Target, an antitoxin from Gammaproteobacteria: MVTMTATEARKSFFELIKQTNQQHEIIEVQHKAGNAVIMSAEDYESLQETLHLLSQPHFKQTFDQSVKEADEGQTDSFDDVFGEPL

Starting binder, a nanobody (VHH): QVQLQESGGGLVQAGGSLRLSCAASGGTFSIKVMAWFRQAPGKAREFAAGISVRGGKTDYEDSVKGRFTISRDNAKNTMYLQMNSLKPEDTAVYYCAAVASRRSSYSGISINYVYWGKGTQVTVSS

Backbone model:
Amino acid sequence: MVTMTATEARKSFFELIKQTNQQHEIIEVQHKAGNAVIMSAEDYESLQETLHLLSQPHFKQTFDQSVKEADEGQTDSFDDVFGEPL
Amino acid sequence: QVQLQESGGGLVQAGGSLRLSCAASGGTFSIKVMAWFRQAPGKAREFAAGISVRGGKTDYEDSVKGRFTISRDNAKNTMYLQMNSLKPEDTAVYYCAAVASRRSSYSGISINYVYWGKGTQVTVSS
């Protein structure tokens, strides 16, 4: 997780926007008043759409099966994303 | 970005068969689920069939179970929907969907993205 203080985030705000949009980073901004998470609007919309589809029981069962398969082959899941074994 | 291209739609008489194909390209290494959704005129887009990529486990909406068969060729990143005993009620635009998981290089947090094809029309005449 990319984590920075609110002061650091303010100093590099445009670079932070670039990272979230171009690299799909999720950034935690820390402050004593509370922490915040920054992600691209595209990633937020995709997450919401996935949650909506999970309201359909057979799609949810297919998705849950894929999670079970990833847990059983955790190295393969990493390879699927990065193409490298752990 | 994952790109999905459907093919195989068309006009068929009731009782007939069609086979739909969906070829996936671009970033396909992270696809976990592929599925067919369909949208009949004036209705919401609804799940029809799904397949888990790694284990090949399938599930079907009750109205198509026993008539439709989903399969996947892992080497080609291509999903198929064999549709048999077609009924006028199966008339819809059929959409290919893929769920891909992407992990942040900094955080290791994964986001599940849904990608859609443009759809292919299936029309079943009575």

The site is mostly helical, with adjoining strand and loop residues. The binder's CDR3 covers target Met1, Val2 and His24 to Ile26, then follows the helix from Asp43 to Leu53. Binder Val33, Phe37, Phe47 and Val99 meet a hydrophobic patch around target Phe59 and Phe63, while CDR2 hydrogen bonds to target His58 and Glu69.

Numbering is sequential along each chain, with no antibody scheme. Mutations are always in the binder, and each mutant is compared with the template, the best design so far. All structures and binding outcomes are computed, and none has been checked by experiment.

## Mutant 1: G50P, G55A, N112S

Computed for this mutant: weaker binding to the target. In the template, CDR2 Gly50 grazes target Thr62 and the Gly55 backbone hydrogen bonds to target Glu69. CDR3 Asn112 makes a backbone bond to target Thr50 and rests on Phe63. The mutant has no reliable pose. Replacing glycines may strain CDR2, but the three effects cannot be separated.

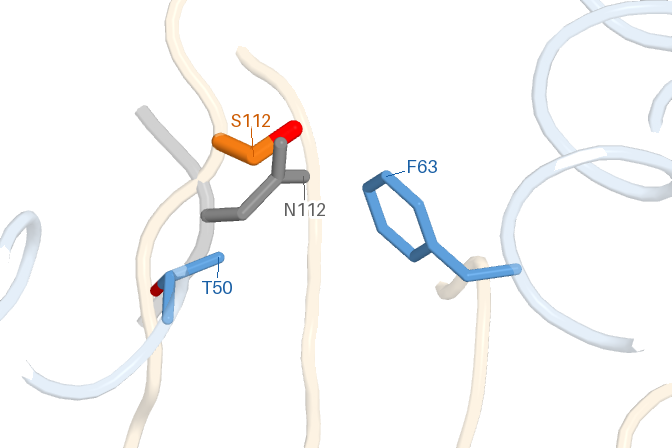
N112S beside target Thr50 and Phe63, with the old side chain gray, the new one orange and target residues blue. Only one of the repeated predictions is pictured each time, with dashes for its possible hydrogen bonds; the text follows the consensus of the predictions, so the two can differ.

## Mutant 2: Y106S

The predicted change in binding is a decrease. The ring of CDR3 Tyr106 lies against target Val2 and Glu25, and the serine version cannot be placed with confidence. Lost packing may matter in this version of the loop.

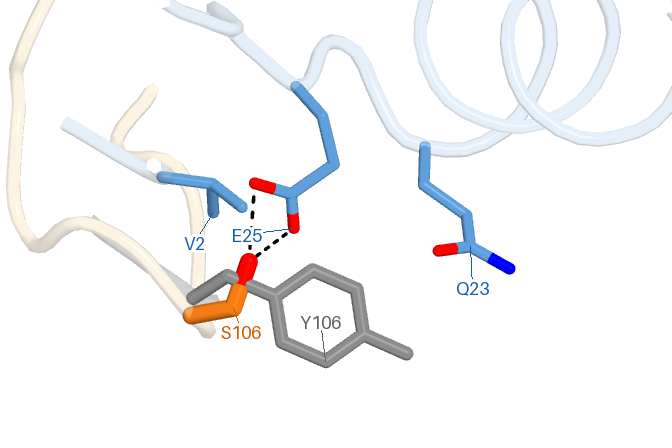
Y106S near target Val2, Gln23 and Glu25.

## Mutant 3: S107P

For the S107P variant, predicted affinity declines sharply. CDR3 Ser107 sits against target Met1, and no trustworthy pose emerges with proline. Proline removes the backbone NH and restricts rotation, which may disturb the loop here.

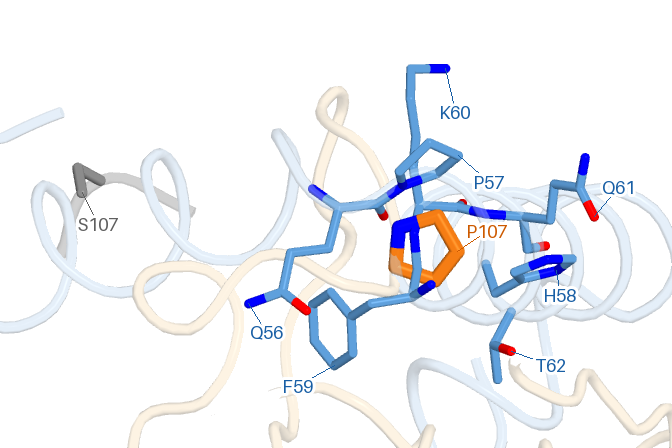
S107P laid onto the template's pose, with target Gln56 through Thr62.

## Mutant 4: F29Y, G50L, K57R

Modelled binding is weaker. CDR1 Phe29 has no lasting target contact, while in CDR2 Gly50 brushes target Thr62 and Lys57 leans on Gln65. The mutant's placement is uncertain. Leucine adds the most bulk and could crowd position 50, but it is not tested alone.

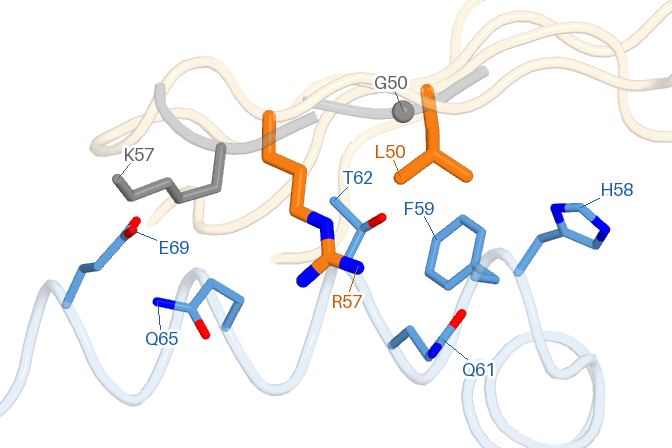
K57R and G50L near target His58, Phe59, Thr62, Gln65 and Glu69.

## Mutant 5: R54G

The computed change in binding is essentially none. CDR2 Arg54 packs against target Glu69 and hydrogen bonds to its backbone, whereas glycine bonds to Glu69 through its own main chain. The pose shifts. Binder Phe47, Gly55 and Tyr60 lose backbone bonds, while Lys32 gains contacts with target Phe63 and Ser66 and Gln1 bonds to His24. These exchanges apparently balance, and the template is unchanged.

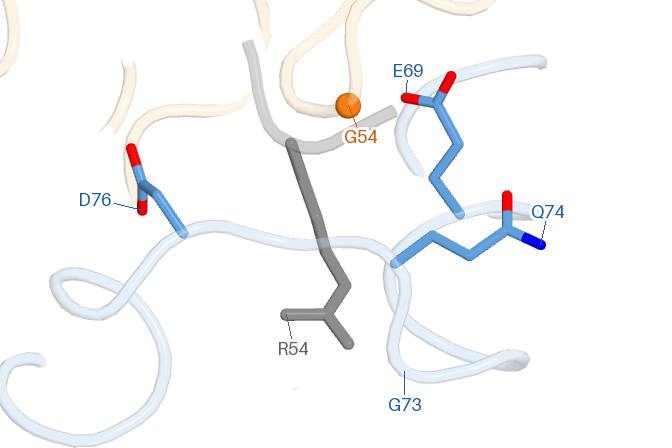
R54G near target Glu69, Gly73, Gln74 and Asp76.

## Mutant 6: S104R

For S104R, predicted affinity falls. CDR3 Ser104 hydrogen bonds to target Glu25. Arginine might seem a natural partner for glutamate, yet it gives no dependable pose. A short hydroxyl side chain may fit where a long, charged one cannot.

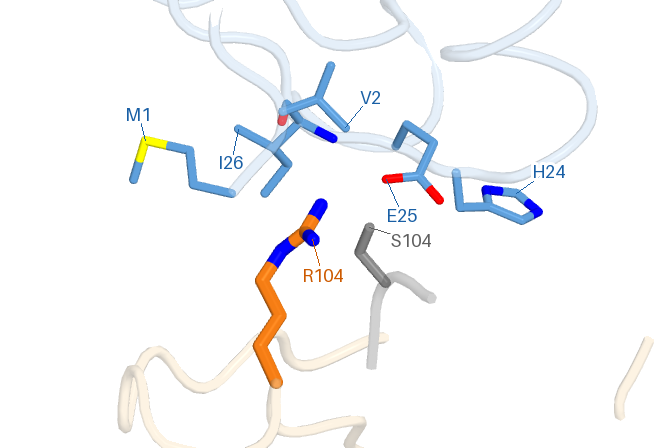
S104R laid onto the template's pose, with target Met1, Val2 and His24 to Ile26.

## Mutant 7: I109H

Computed for I109H: much weaker binding. CDR3 Ile109 makes a hydrophobic contact with target Met1, and the histidine mutant has no convincing docked position. A flat, polar ring is probably a poor substitute for the branched aliphatic group.

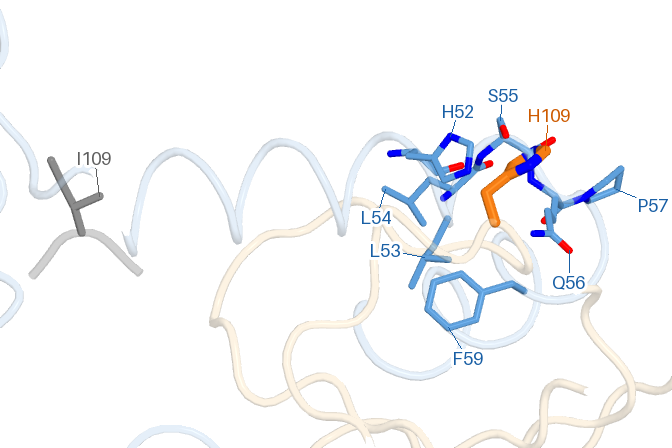
I109H laid onto the template's pose, with target His52 through Pro57 and Phe59.

## Mutant 8: G50D, V53I, V99I, Y106A

Predicted binding shows no real change. In CDR2, Asp50 turns a marginal contact with target Thr62 into packing and a hydrogen bond, while Ile53 loses valine's faint touch on Glu69. In CDR3, Ile99 still meets target Phe59 and Phe63, but Ala106 gives up tyrosine's packing and only grazes Val2. Binder Phe47, Tyr60 and Tyr113 also lose hydrogen bonds, and Val114 gains one.

In this combination, position 50 accepts a side chain and position 106 manages without a ring. Nothing is carried forward.

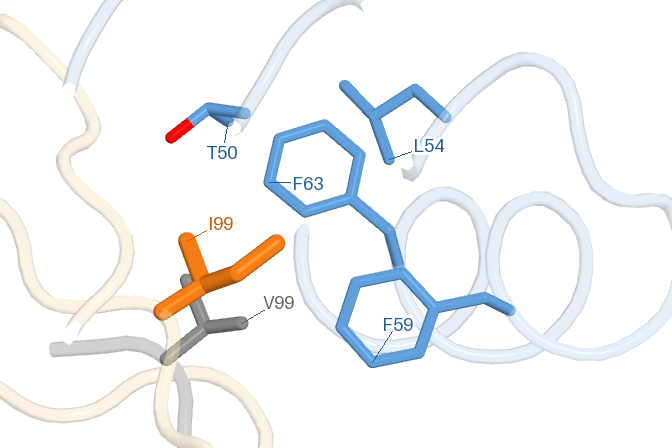
V99I among target Thr50, Leu54, Phe59 and Phe63.

## Mutant 9: K32P, D59E, R103K

For this variant, modelled affinity declines. CDR1 Lys32 and CDR3 Arg103 only skim target Ser66 and Phe82, respectively, while CDR2 Asp59 packs against and hydrogen bonds to His58. No pose is reliable. Glutamate may overreach that histidine, or proline may distort CDR1.

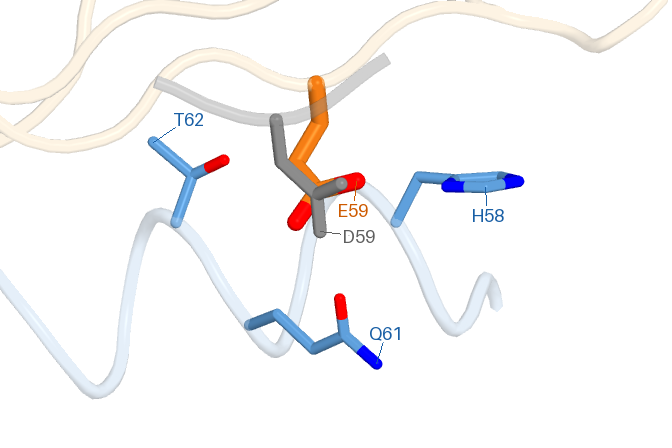
D59E beside target His58, Gln61 and Thr62.

## Mutant 10: V33Y, R54H, R102P

The prediction is weaker binding. CDR1 Val33 fits against target Thr62 and Phe63, Arg54 holds Glu69, and CDR3 Arg102 lies on His24. The new contacts are unresolved. Since R54G is tolerated, tyrosine's bulk or proline's rigidity seems likelier to matter than losing Arg54, though histidine is not ruled out.

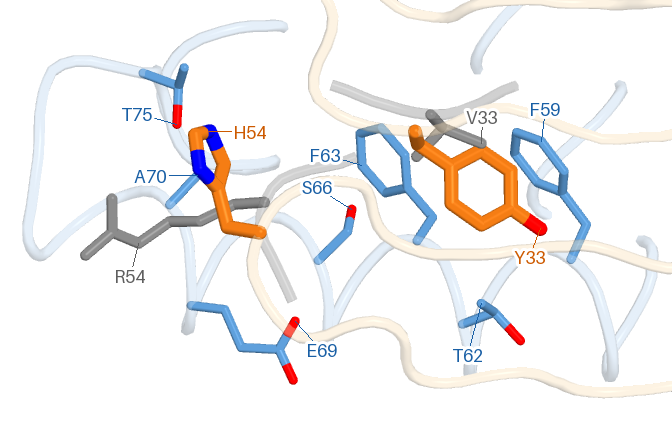
R54H and V33Y near target Phe59, Thr62, Phe63, Ser66 and Glu69.

## Mutant 11: G50P, I51L, S104A, G108R

The computed change in binding is a large decrease. Template Gly50 and Ile51 lightly touch target Thr62, Gly108 brushes Met1, and Ser104 bonds to Glu25. The mutant cannot be confidently docked. Alanine removes the bonding hydroxyl and both glycine replacements restrict the backbone, so several causes are possible.

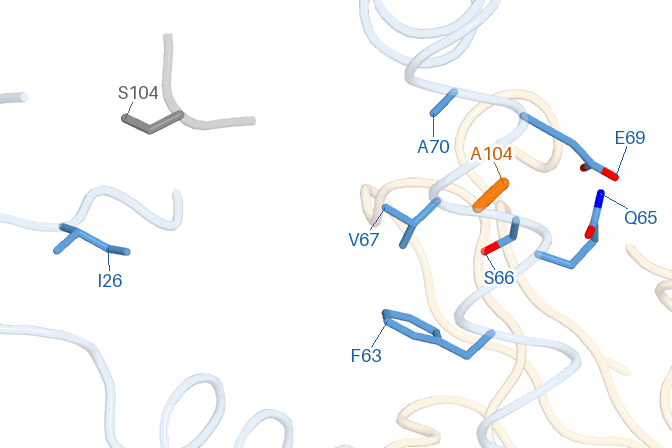
S104A laid onto the template's pose, with target Ile26, Phe63, Ser66 and Glu69.

## Mutant 12: S52D, D59E, I109N

Predicted affinity drops steeply. CDR2 Ser52 rests on target Ser66 and hydrogen bonds to Glu69, Asp59 pairs with His58, and Ile109 meets Met1. No credible pose replaces these contacts. Asp52 would face another negative charge and Asn109 would weaken a hydrophobic contact, but neither is isolated.

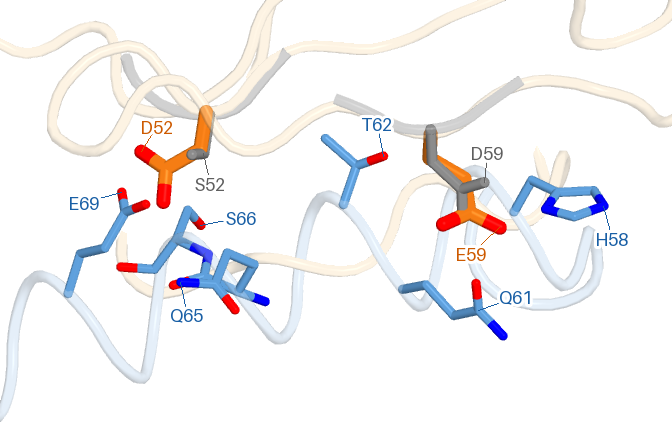
D59E and S52D laid onto the template's pose, with target His58, Thr62, Ser66 and Glu69.

## Mutant 13: S101L, R103L, S105P

Computed for these CDR3 mutations: tighter binding. The new side chains touch little. Position 101 still has no persistent contact, and 103 still just reaches target Phe82. Pro105 loses serine's backbone bond to target Glu25, only grazing it and Gln23.

Their neighbours rearrange: binder Ser104 moves its hydrogen bond from target Glu25 to the His24 backbone, and the Ser107 backbone picks up Glu25. Binder Lys32 also settles on target Ser66. A better-shaped loop may explain the gain, though no single mutation can be credited. All three enter the template.

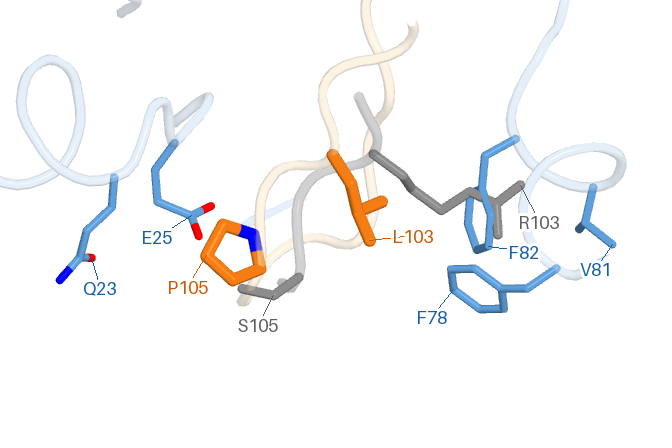
R103L and S105P near target Gln23, Glu25, Phe78, Val81 and Phe82.

## Mutant 14: F29D, K32R, Y106S, N112P

The predicted change in binding is an increase. In CDR1, position 29 stays off the target, and Arg32 touches Ser66 less than lysine does. Ser106 keeps the template's backbone bond to target Glu25 and swaps ring packing for a side-chain bond, as binder Ser107 lets go of that glutamate. Pro112 packs against target Leu47 and Thr50, and the backbone bond at this position moves from Thr50 to Ser46.

Binder Arg102 gains a salt bridge to target Glu42, and Ser104 a bond to the Ile26 backbone. Y106S alone is unfavorable in the starting design, so the altered loop may suit it better, or the other mutations may outweigh it. All four are carried forward.

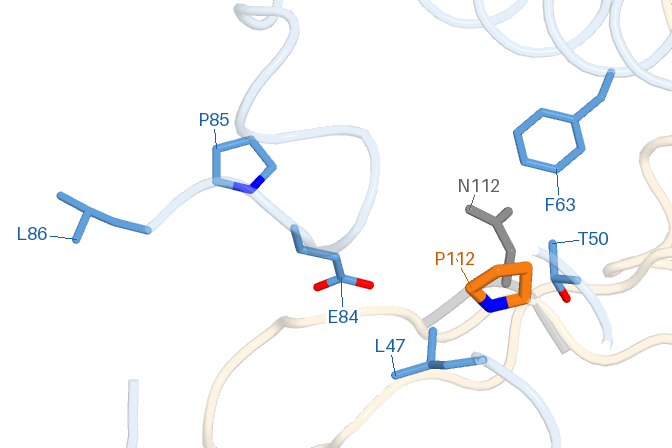
N112P with target Leu47, Thr50, Phe63 and Glu84 to Leu86.

## Mutant 15: S104T, P105L, I111E

For this variant, computed affinity declines sharply. Template Ser104 now bonds to target His24, Glu25 and Ile26, with Pro105 lightly alongside. Ile111 nestles among target Ile26, Asp43 and Leu47. The mutant lacks a reliable pose. Glu111 would put a charge between hydrophobic residues and next to an aspartate, although the other mutations could also upset CDR3.

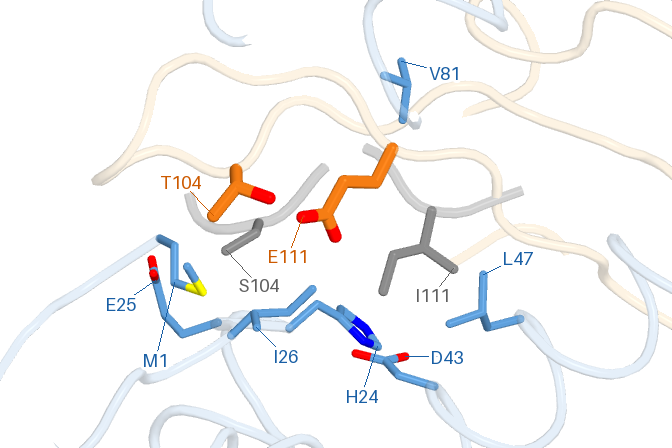
I111E and S104T near target His24 to Ile26, Asp43 and Leu47.

## Mutant 16: G50A, S52Y, D59E, P105Y

Modelled binding is far weaker. Template Ser52 sits against target Gln65 and Ser66 and bonds to Glu69, and Asp59 holds His58. Gly50 and Pro105 make only faint contacts. The resulting pose is uncertain, but tyrosine may be too large at 52. D59E again accompanies a loss, without being tested alone.

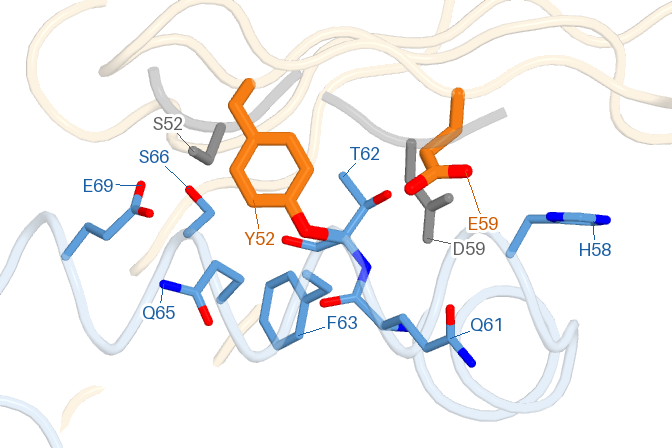
S52Y and D59E near target His58, Thr62, Gln65, Ser66 and Glu69.

## Mutant 17: R102I

The computed change in binding is an increase. Isoleucine keeps arginine's packing on target His24 but gives up its hydrogen bond there and its salt bridge to Glu42. Binder Ser106 gains a backbone-to-backbone bond with target Met1, and Tyr113 now packs against His24.

This single mutation shows that the salt bridge is dispensable in the model. A compact hydrophobic side chain may let CDR3 seat more closely. R102I joins the template.

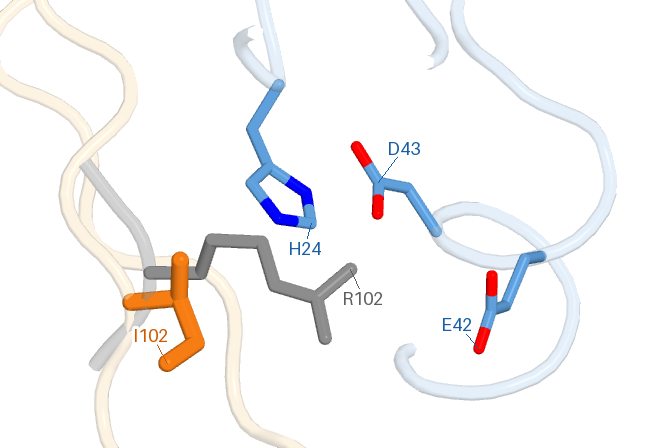
R102I beside target His24, Glu42 and Asp43.

## Mutant 18: S52I, G55S, S107T, Y113H

For this variant, predicted affinity declines. Ile52 packs along target Gln65, Ser66 and Glu69 but cannot make serine's hydrogen bond. Ser55 bonds to Glu69 through its side chain instead of its backbone, and Thr107 stays on target Met1. His113 keeps a bond to target Asp43 and adds one to Ser46, but loses tyrosine's packing on His24 and its bond to the Asp43 backbone.

A new salt bridge from binder Lys57 to target Glu69 does not compensate. The losses at 52 and 113 are plausible causes.

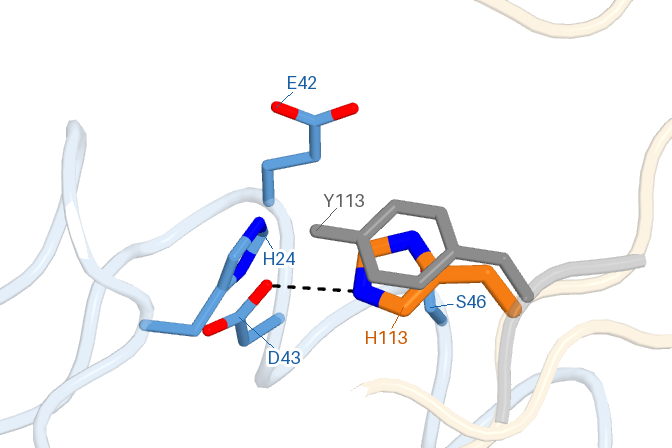
Y113H among target His24, Glu42, Asp43 and Ser46.

## Mutant 19: D29S, V99L, L101Y, P105R

Computed for this mutant: much weaker binding. Ser29 newly skims target Glu84, and Leu99, like valine, meets Phe59 and Phe63. Template Leu101 has by now settled on target Phe63, whereas tyrosine only brushes it and several nearby residues. Arg105 loses proline's packing on target Glu25. Binder Ser104 also loses its bond to the Ile26 backbone, and Pro112 leaves Phe63. Together these suggest that CDR3 loosens at both the strand and the hydrophobic patch.

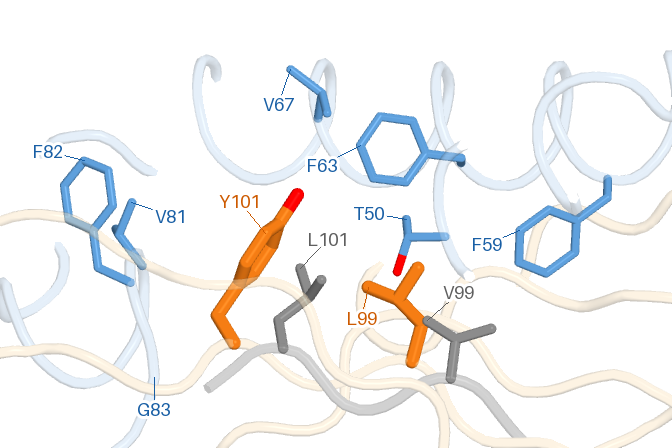
V99L and L101Y near target Phe59, Phe63, Val67 and Val81 to Gly83.

## The final design

Mutant 17 is the best overall, carrying F29D, K32R, S101L, R102I, R103L, S105P, Y106S and N112P. It is predicted to bind far better than the starting design, with moderate confidence in the modelled interface.

Final sequence: QVQLQESGGGLVQAGGSLRLSCAASGGTDSIRVMAWFRQAPGKAREFAAGISVRGGKTDYEDSVKGRFTISRDNAKNTMYLQMNSLKPEDTAVYYCAAVALILSPSSGISIPYVYWGKGTQVTVSS

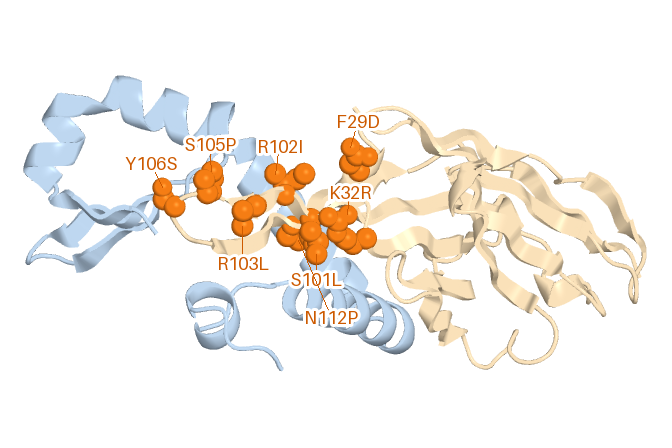
The final complex, with the target pale blue, the binder pale orange and side chains that differ from the start as orange spheres.

## What the target wants

The predictions favor hydrophobic cover along the target's helices. Binder Phe37, Phe47, Val114 and Trp116 cover target Leu53 and Phe59, while Val99, Leu101 and Pro112 gather around Phe63. Near target His24 and Ile26, the favored design has aliphatic residues at 102, 109 and 111, with Tyr113 spanning His24 and Asp43.

Small polar side chains supply key hydrogen bonds. Binder Ser104 and Ser106, flanking Pro105, engage target Met1 and His24 to Ile26. Ser52 bonds to target Glu69, and Asp59 to His58.

Single mutants argue against arginine at 104, proline at 107 and histidine at 109. Combined mutants suggest, less firmly, avoiding acids at 52 and 111, glutamate at 59, and tyrosine at 33, 52 and 101. Although the site is acidic, the predictions favor close fit over simply adding positive charge.